# Side-chain changes at an antibody's interface with a cupin protein

The target is a cupin domain-containing protein from Shewanella, possibly just one domain of it: MFRWFGYLPEGQWYDQTQHEWVMLLKGEVTLEFEQGDSVTLTPGDYLTIVPHQKHRVASTSKSSETLWLAVFYD

The starting binder is an antibody Fv with a heavy and a light chain: VH: EVQLVESGGGLIQPGGSLRLSCVVSGFTISNYSISWIRQAPGKGLEWVSVIQIQGIIKYADSVKGRFTISRDSSQNTLYLQMNSLRAEDTAVYYCARYSSKSPAWGQGTLVTVSS VL: DIQMTQSPSPLSASVGDRVTITCQASQDIEYFLNWYQQKPGKAPKLLIHDADTLQAGVPSRFSGSGSGTDFTFTISSLQPEDIATYYCQQSLGFPRTFGGGTKVEIK

In silico complex, binder last:
Amino acid sequence: MFRWFGYLPEGQWYDQTQHEWVMLLKGEVTLEFEQGDSVTLTPGDYLTIVPHQKHRVASTSKSSETLWLAVFYD
Amino acid sequence: EVQLVESGGGLIQPGGSLRLSCVVSGFTISNYSISWIRQAPGKGLEWVSVIQIQGIIKYADSVKGRFTISRDSSQNTLYLQMNSLRAEDTAVYYCARYSSKSPAWGQGTLVTVSS
Amino acid sequence: DIQMTQSPSPLSASVGDRVTITCQASQDIEYFLNWYQQKPGKAPKLLIHDADTLQAGVPSRFSGSGSGTDFTFTISSLQPEDIATYYCQQSLGFPRTFGGGTKVEIK
């Protein structure tokens, strides 16, 4: 399953029931988590978001399109 | 209280190797992005490397292939393995947590690369 | 890479003067810009993050403004303890990059 990360304002969060594995394919993106530190991804980077780990896209690259691959699983 | 303490600096000849350590306390190292930043004597700040959450690592082009950042979560310690050292690597090396909510820097360790 | 250009460098001013340091990014960095203070022999200290947000405990005479490519750091009334080198730093992309620094001295 493919899913978009959408921009959310500070203090607003995505919260989902599934595990999410995400890989950045193009661009740069900074993810912010409600608990813990932010992370900046460049192409080839990937990470896992566990169920109910609140997160948002804080920024994306200004110079080009941003392309992610997201896989959701139980 | 949050603390970062660097060690392992010293005098080394060009081509040599050195491993820097940064022992952290007051937080769990794997939950934060921790960077090495260096400053040559009388010069400005230069970012060197970062290890982010989930082990996502980045390097400055000037050190790629020569330096390796790593961490040991059981010891709450960050490392920088520096190989093939050059005179231009001479600097004070800081470890730093970049969190805008609770930034923290060590006091630095001096690396001198000289014949 | 995103280049950060600071001016002036160096800067001399009198106690009580308004001090302004500018920082220009080579591309749009939104407001992902930090200002650091470094006193001789010490590690840098973060004063301002996200262009205009003061860190806790930072005196109100310090301020930042700007977005996109042009940023300004201001000390409204220079104090003797403000003698330091000031750096801007972008936090949008990798590599993280710093401006060349502005050494502030008292006349």

The site consists of several strands and adjoining loops. The heavy chain's CDR-H2 lies against target Phe33, Val39, Thr40, Thr42, Asp45, Leu47 and Thr48, while CDR-H1 meets target Asp37. The light chain reaches target Thr40, Ser59 and Lys62.

Antibody residues are called heavy or light and numbered sequentially along each chain; all other residues belong to the target. Every structure and every effect on binding described here is predicted by computation, not measured.

## Round 1: light Phe32Tyr

What does adding a hydroxyl, through light Phe32Tyr, do in CDR-L1? Computed binding goes down. The phenylalanine rests against Ser59, and tyrosine keeps that contact while adding a hydrogen bond to the backbone of Ala58. Elsewhere, heavy Ile56 gains contact with Val39, but light Arg96 loses its hydrogen bond to Thr40. A new hydrogen bond need not be a net gain, and the starting design stays.

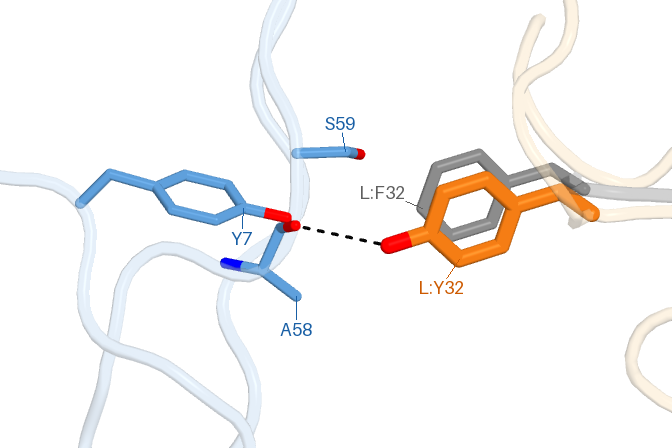
Light Phe32Tyr is shown with the old side chain in gray, the new one in orange, and target Tyr7, Ala58 and Ser59 in blue. Each close-up shows one of several predicted models, with close polar atoms joined by dashes; the text goes by what most predictions agree on, which may be fewer bonds.

## Round 2: heavy Tyr32Gly

How much does removing a whole ring with heavy Tyr32Gly matter? Predicted binding is about the same. The tyrosine in CDR-H1 packs against Asp37, which glycine hardly reaches, but heavy Arg97 now forms a salt bridge with that aspartate. Pairing the charges may compensate for the lost packing. The change is not kept.

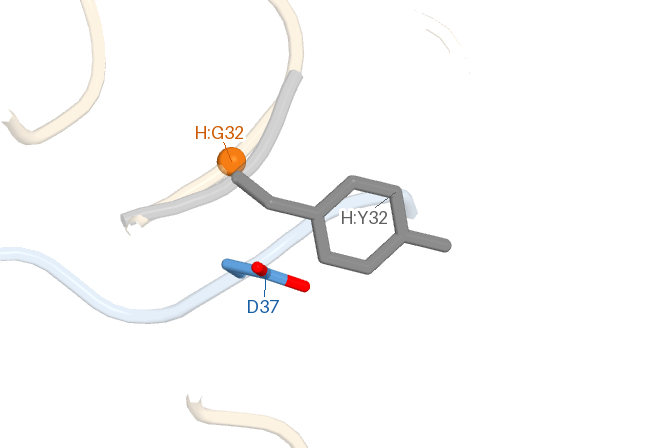
Heavy Tyr32Gly is shown beside target Asp37.

## Round 3: light Phe32Tyr and Gly93Asn

How does light Phe32Tyr fare alongside light Gly93Asn in CDR-L3? The pair underperforms in silico. The tyrosine again touches Ser59 and bonds to the Ala58 backbone, and heavy Ile56 again reaches Val39. The asparagine lies against Glu28, which glycine only grazes. These added contacts do not explain the decline, and neither change is adopted.

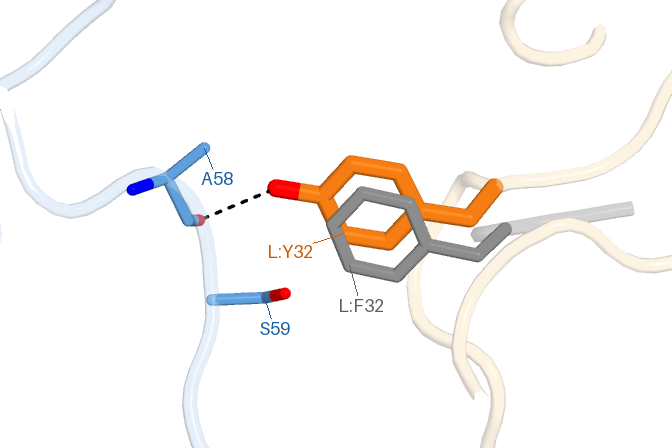
Light Phe32Tyr appears with target Ala58 and Ser59.

## Round 4: light Phe32Tyr and Leu92Ile

What if light Phe32Tyr comes with light Leu92Ile? Predicted binding is weaker, so both are dropped. The tyrosine makes the same contacts as before. Light Leu92 brushes a broad patch, of which isoleucine still skims Glu28, Thr30 and Ser59 but no longer Thr40, Thr60 or Lys62. The tyrosine is the common suspect in these declines, perhaps because its hydroxyl costs more to strip of water than its new bond repays.

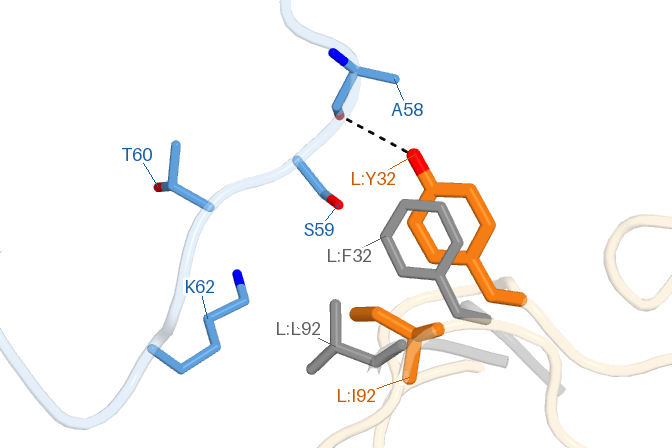
Light Phe32Tyr and Leu92Ile are drawn near target Ala58, Ser59, Thr60 and Lys62.

## Round 5: light Arg96Gln

Can a neutral amide stand in for arginine in light Arg96Gln? Computed binding falls sharply, and the change is discarded. In CDR-L3, the arginine hydrogen-bonds to Thr40. With glutamine, the complex cannot be modelled reliably, so its contacts are unknown. Glutamine can also donate hydrogen bonds, which suggests that the missing ingredient is reach or positive charge.

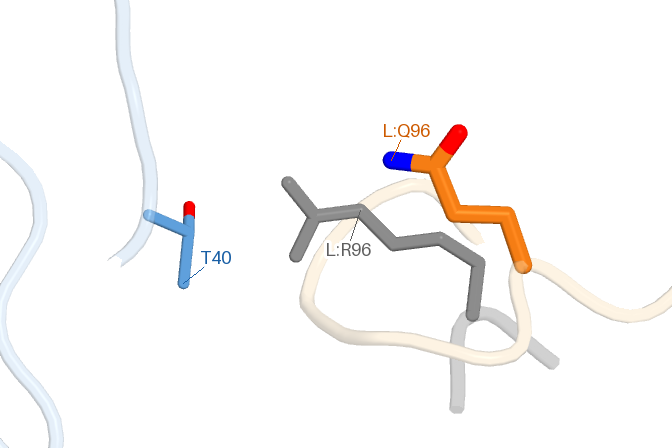
Light Arg96Gln is shown with target Thr40.

## Round 6: heavy Lys58Asn

What follows from heavy Lys58Asn in CDR-H2? Predicted binding is far weaker. The lysine packs against Thr42, hydrogen-bonds to it and forms a salt bridge with Asp45. The asparagine variant has no dependable placement on the target. Being shorter and neutral, asparagine is probably unable to serve both partners, and the lysine stays.

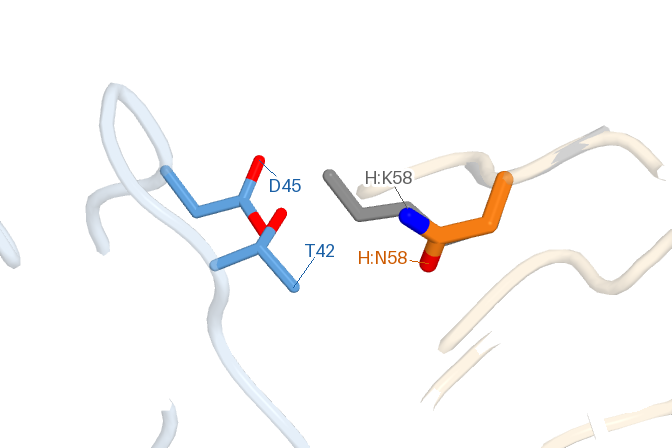
Heavy Lys58Asn, laid onto the earlier design's pose, is shown with target Thr42 and Asp45.

## Round 7: heavy Ser33Pro and Gln54Met

How does the interface respond to heavy Ser33Pro with heavy Gln54Met? This variant underperforms by a wide margin in silico and is set aside. Heavy Ser33 bonds through its backbone to Asp37, while heavy Gln54 lies on Leu47 and bonds to the Thr48 backbone. Proline lacks a backbone NH and methionine lacks the side-chain amide, so either could break a link. With no trustworthy model of the new complex, the blame cannot be divided.

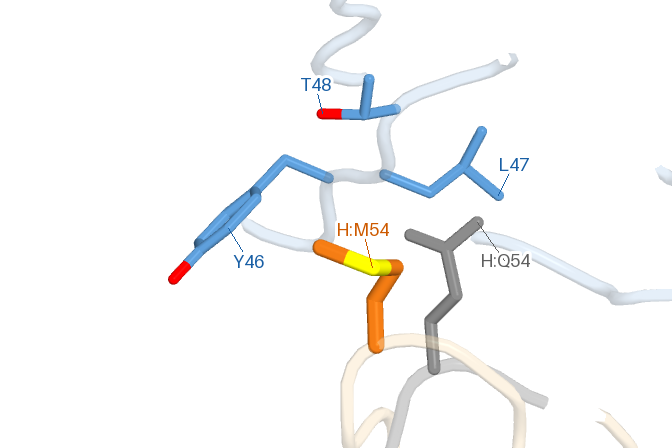
Heavy Gln54Met is drawn with target Tyr46, Leu47 and Thr48.

## Round 8: heavy Tyr32Trp and light Asp28Leu

What comes of two more hydrophobic side chains, heavy Tyr32Trp and light Asp28Leu? Computed binding holds roughly level, and neither is retained. Tryptophan extends the old Asp37 contact to Gln35. New hydrogen bonds join heavy Asn31 to Gln35, heavy Ser33 to Ser38 and heavy Ser100 to Gly36, each involving backbone atoms. Meanwhile, leucine largely gives up the aspartate's contact with Lys62. The effects may cancel, or both may be small.

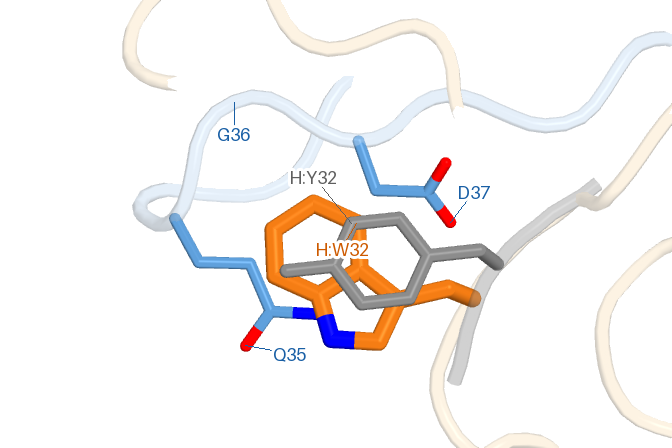
Heavy Tyr32Trp appears beside target Gln35, Gly36 and Asp37.

## Round 9: light Arg96Ser

Does a small hydroxyl suit CDR-L3 in light Arg96Ser? Predicted binding is much weaker, so the arginine remains. Its hydrogen bond to Thr40 gives way to a complex too uncertain to interpret. Serine, like glutamine, is polar but shorter and uncharged, so polarity alone appears insufficient here.

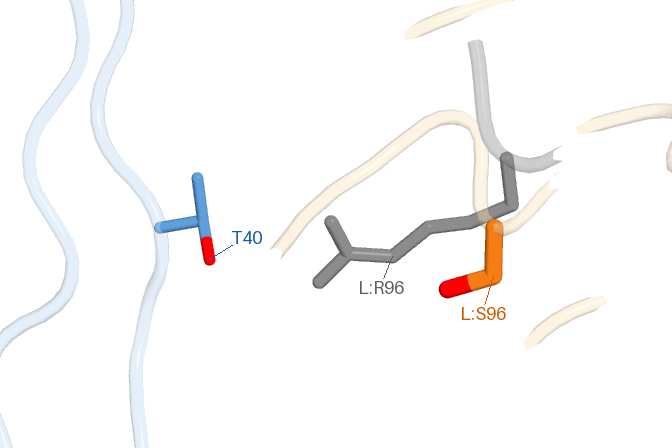
Light Arg96Ser is overlaid on the earlier design's pose, next to target Thr40.

## Round 10: heavy Tyr32Gly and light Gly93Ser

What happens when heavy Tyr32Gly is joined by light Gly93Ser? Computed binding goes up, and this becomes the best design so far, with both changes carried forward. Once more, the ring's packing against Asp37 is exchanged for a salt bridge from heavy Arg97. The serine, like the glycine it replaces, only grazes Glu28.

Since heavy Tyr32Gly alone makes little difference, the gain seems to need the serine, by itself or in combination. Its direct contacts do not show why, though replacing a flexible glycine might steady CDR-L3.

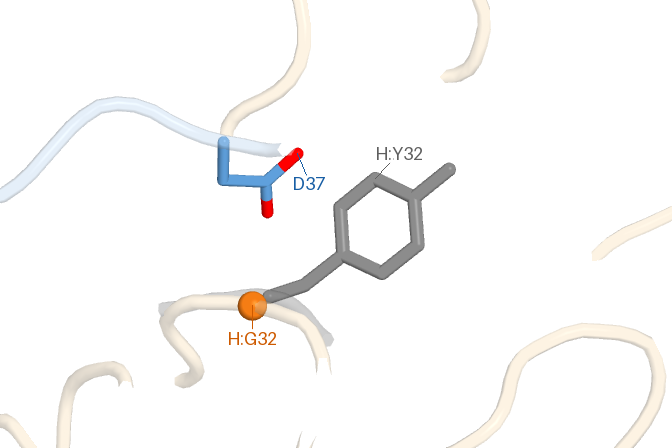
The close-up shows heavy Tyr32Gly and target Asp37.

## Round 11: heavy Gln54Met and light Ser93Tyr

Where do heavy Gln54Met and light Ser93Tyr lead? Computed binding goes down steeply, and both are rejected. Methionine keeps the Leu47 contact and adds Phe33, but loses the bond to the Thr48 backbone. Tyrosine presses against Glu28, which serine scarcely meets.

The effects spread. Light Phe94 loses a backbone hydrogen bond to Glu28, heavy Lys58 stops packing against Thr42, and the salt bridge with Lys62 passes from light Glu30 to light Asp28. Heavy Ile56 reaches Val39, and heavy Lys101 bonds to the Glu34 backbone. The extra packing seems a poor exchange for the lost bonds, though either change could be responsible.

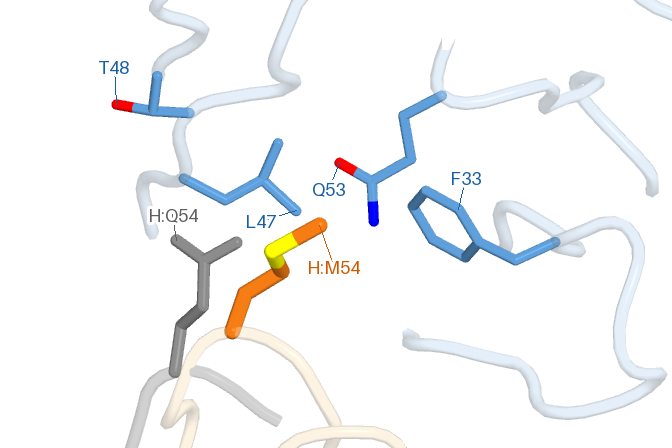
Heavy Gln54Met is shown among target Phe33, Leu47, Thr48 and Gln53.

## Round 12: heavy Gln52Val

Is a compact hydrophobic residue a match for this part of CDR-H2 in heavy Gln52Val? It falls far short of the best design so far in silico and is not kept. Glutamine lies against Val39 and hydrogen-bonds to the Thr40 backbone, whereas the valine variant yields no credible arrangement. Valine might suit a hydrophobic neighbor, but its side chain cannot supply that bond, which is a likely cause.

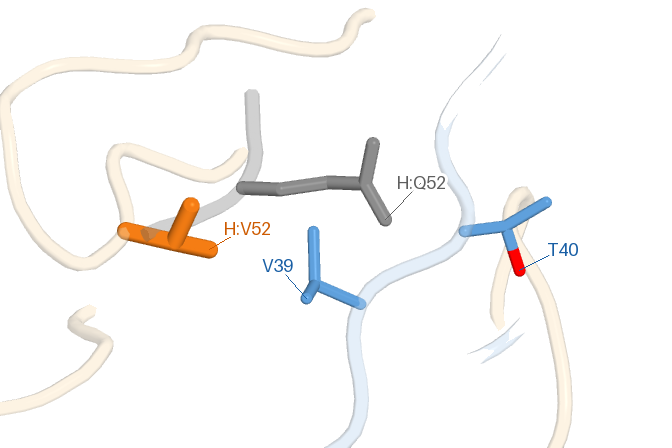
Heavy Gln52Val is drawn with target Val39 and Thr40.

## Round 13: light Phe94Asn

What does trading a ring for an amide, light Phe94Asn, do in CDR-L3? Predicted binding weakens, and the phenylalanine stays. It packs against Thr40 and bonds through its backbone to Glu28, while asparagine has only faint contact with either. Light Arg96 also loses its bond to Thr40. New contacts from light Tyr31 to Arg56, light Phe32 to Ala58 and light Leu92 to Thr30 do not make up the difference. Hydrophobic bulk may help seat this loop.

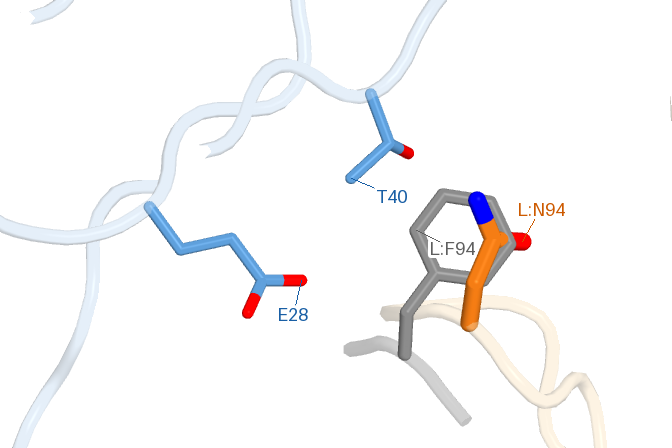
Light Phe94Asn appears with target Glu28 and Thr40.

## Round 14: heavy Asn31Lys and Lys58Gln

What is the effect of moving a positive charge, through heavy Asn31Lys and heavy Lys58Gln? The variant underperforms in silico and is dropped. At heavy position 31, both old and new residues merely brush Asp37. Glutamine at heavy position 58 hydrogen-bonds to Thr42 and Asp45, but lacks the lysine's salt bridge and packing. Heavy Ile56 also loses contact with Leu47. The missing salt bridge is a plausible cause, consistent with heavy Lys58Asn, although this pair does not isolate it.

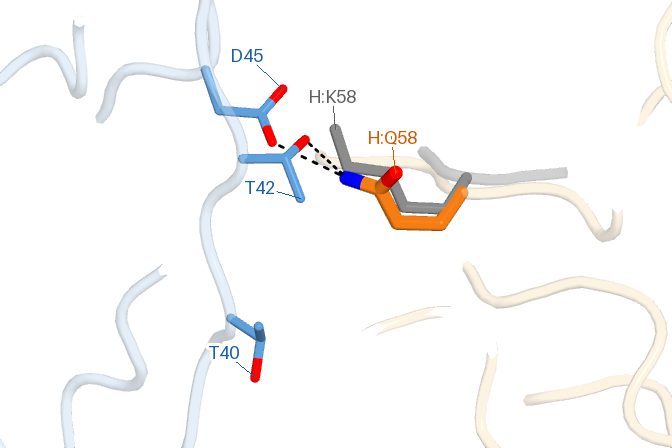
Heavy Lys58Gln is shown near target Thr40, Thr42 and Asp45.

## Round 15: heavy Tyr98Thr

How does shrinking a CDR-H3 residue with heavy Tyr98Thr play out? Predicted binding is stronger, and the change joins the best design so far. The tyrosine only skims Asp37, threonine makes no consistent contact with the target, and heavy Ile56 loses its packing against Leu47. The contacts therefore do not explain the gain. A smaller residue might let the loop settle more comfortably.

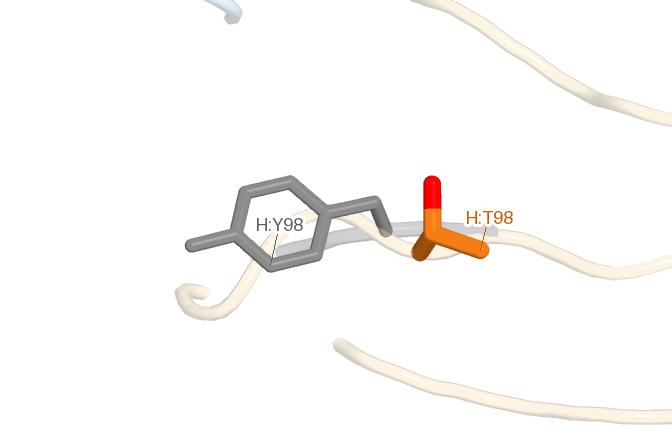
Heavy Tyr98Thr is shown with no target residue close enough to be drawn.

## Round 16: light Phe94Ile and Arg96Lys

What about light Phe94Ile together with light Arg96Lys? Computed binding is essentially unchanged, and the pair is not adopted. Isoleucine preserves the backbone bond to Glu28 but not the packing against Thr40. Lysine only brushes Thr40, without arginine's hydrogen bond. Set beside the earlier substitutions, this suggests that hydrophobic character at light position 94 and a long, positive side chain at light position 96 matter more than those particular Thr40 contacts.

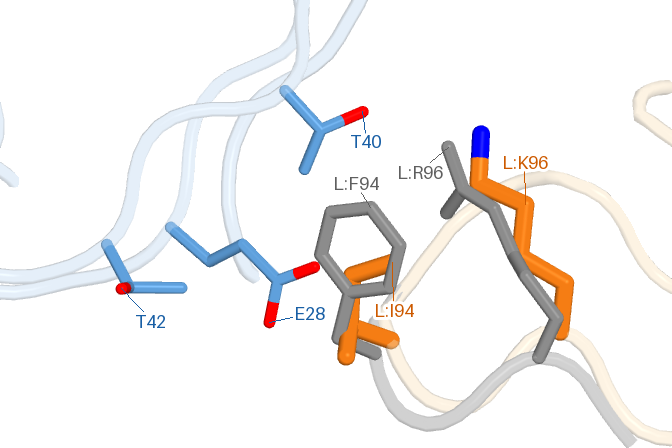
Light Phe94Ile and Arg96Lys are drawn with target Glu28, Thr40 and Thr42.

## Round 17: heavy Gln54Asn and light Ser93Trp

How do heavy Gln54Asn and light Ser93Trp fare together? Predicted binding drops a long way, and neither is kept. Asparagine, one carbon shorter than glutamine, still touches Leu47 but misses the Thr48 backbone bond. Tryptophan goes beyond serine's faint contact to lie against Glu28 and Ser61. Heavy Ser33 gains a bond to the Ser38 backbone and heavy Ile53 reaches Asp37, while heavy Lys58 loses its packing against Thr42. As in round 11, a lost Thr48 bond coincides with a bulky light residue 93, so their effects cannot be separated.

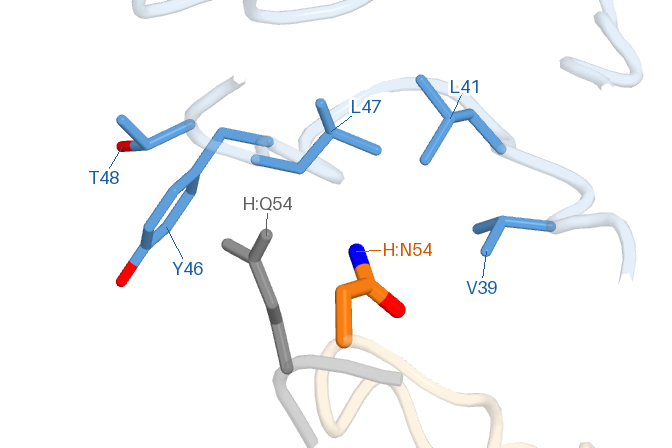
Heavy Gln54Asn appears with target Val39, Leu41, Tyr46, Leu47 and Thr48.

## The resulting design

The best design overall comes from round 15 and carries heavy Tyr32Gly, heavy Tyr98Thr and light Gly93Ser: VH: EVQLVESGGGLIQPGGSLRLSCVVSGFTISNGSISWIRQAPGKGLEWVSVIQIQGIIKYADSVKGRFTISRDSSQNTLYLQMNSLRAEDTAVYYCARTSSKSPAWGQGTLVTVSS VL: DIQMTQSPSPLSASVGDRVTITCQASQDIEYFLNWYQQKPGKAPKLLIHDADTLQAGVPSRFSGSGSGTDFTFTISSLQPEDIATYYCQQSLSFPRTFGGGTKVEIK

It far outperforms the starting design in silico, although its modelled interface is only moderately confident.

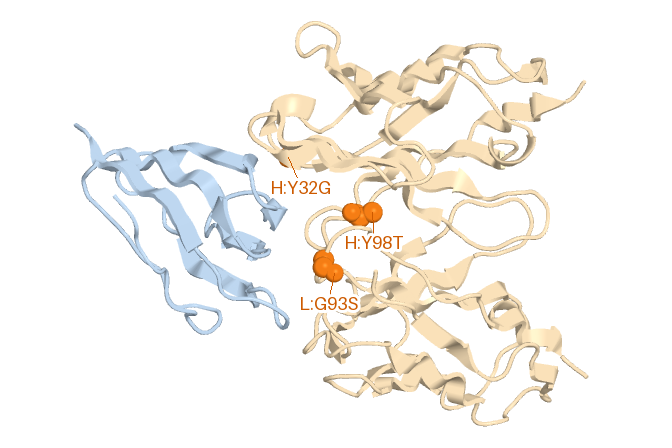
The whole final complex is shown with the target in pale blue, the binder in pale orange and the side chains that differ from the start as orange spheres.

## What this target wants from a binder

The predictions favor a CDR-H2 that combines hydrophobic packing with polar side chains long enough to reach their partners. Heavy Gln52 bonds to the backbone of Thr40, and heavy Lys58 engages Thr42 and Asp45. Heavy Gln54, bonded to the Thr48 backbone, also looks worth keeping, though it is never changed alone. Heavy Ile53 covers Phe33 and Val39, and heavy Ile56 lies against Leu41 and Asp45.

Around Asp37, the favored design has small residues at heavy positions 32 and 98, a backbone bond from heavy Ser33 and a salt bridge from heavy Arg97, with heavy Lys101 bonding to the Gly36 backbone nearby. In the light chain, the predictions favor a long, positive residue at 96, a hydrophobic one at 94, serine at 93 and phenylalanine at 32, while light Glu30 pairs with Lys62.

They argue against neutral replacements for heavy Lys58 or light Arg96, valine at heavy 52, asparagine at light 94 and tyrosine at light 32. Less certainly, they also disfavor proline at heavy 33 and large rings at light 93. On this surface, extra contacts alone are a poor guide to predicted binding.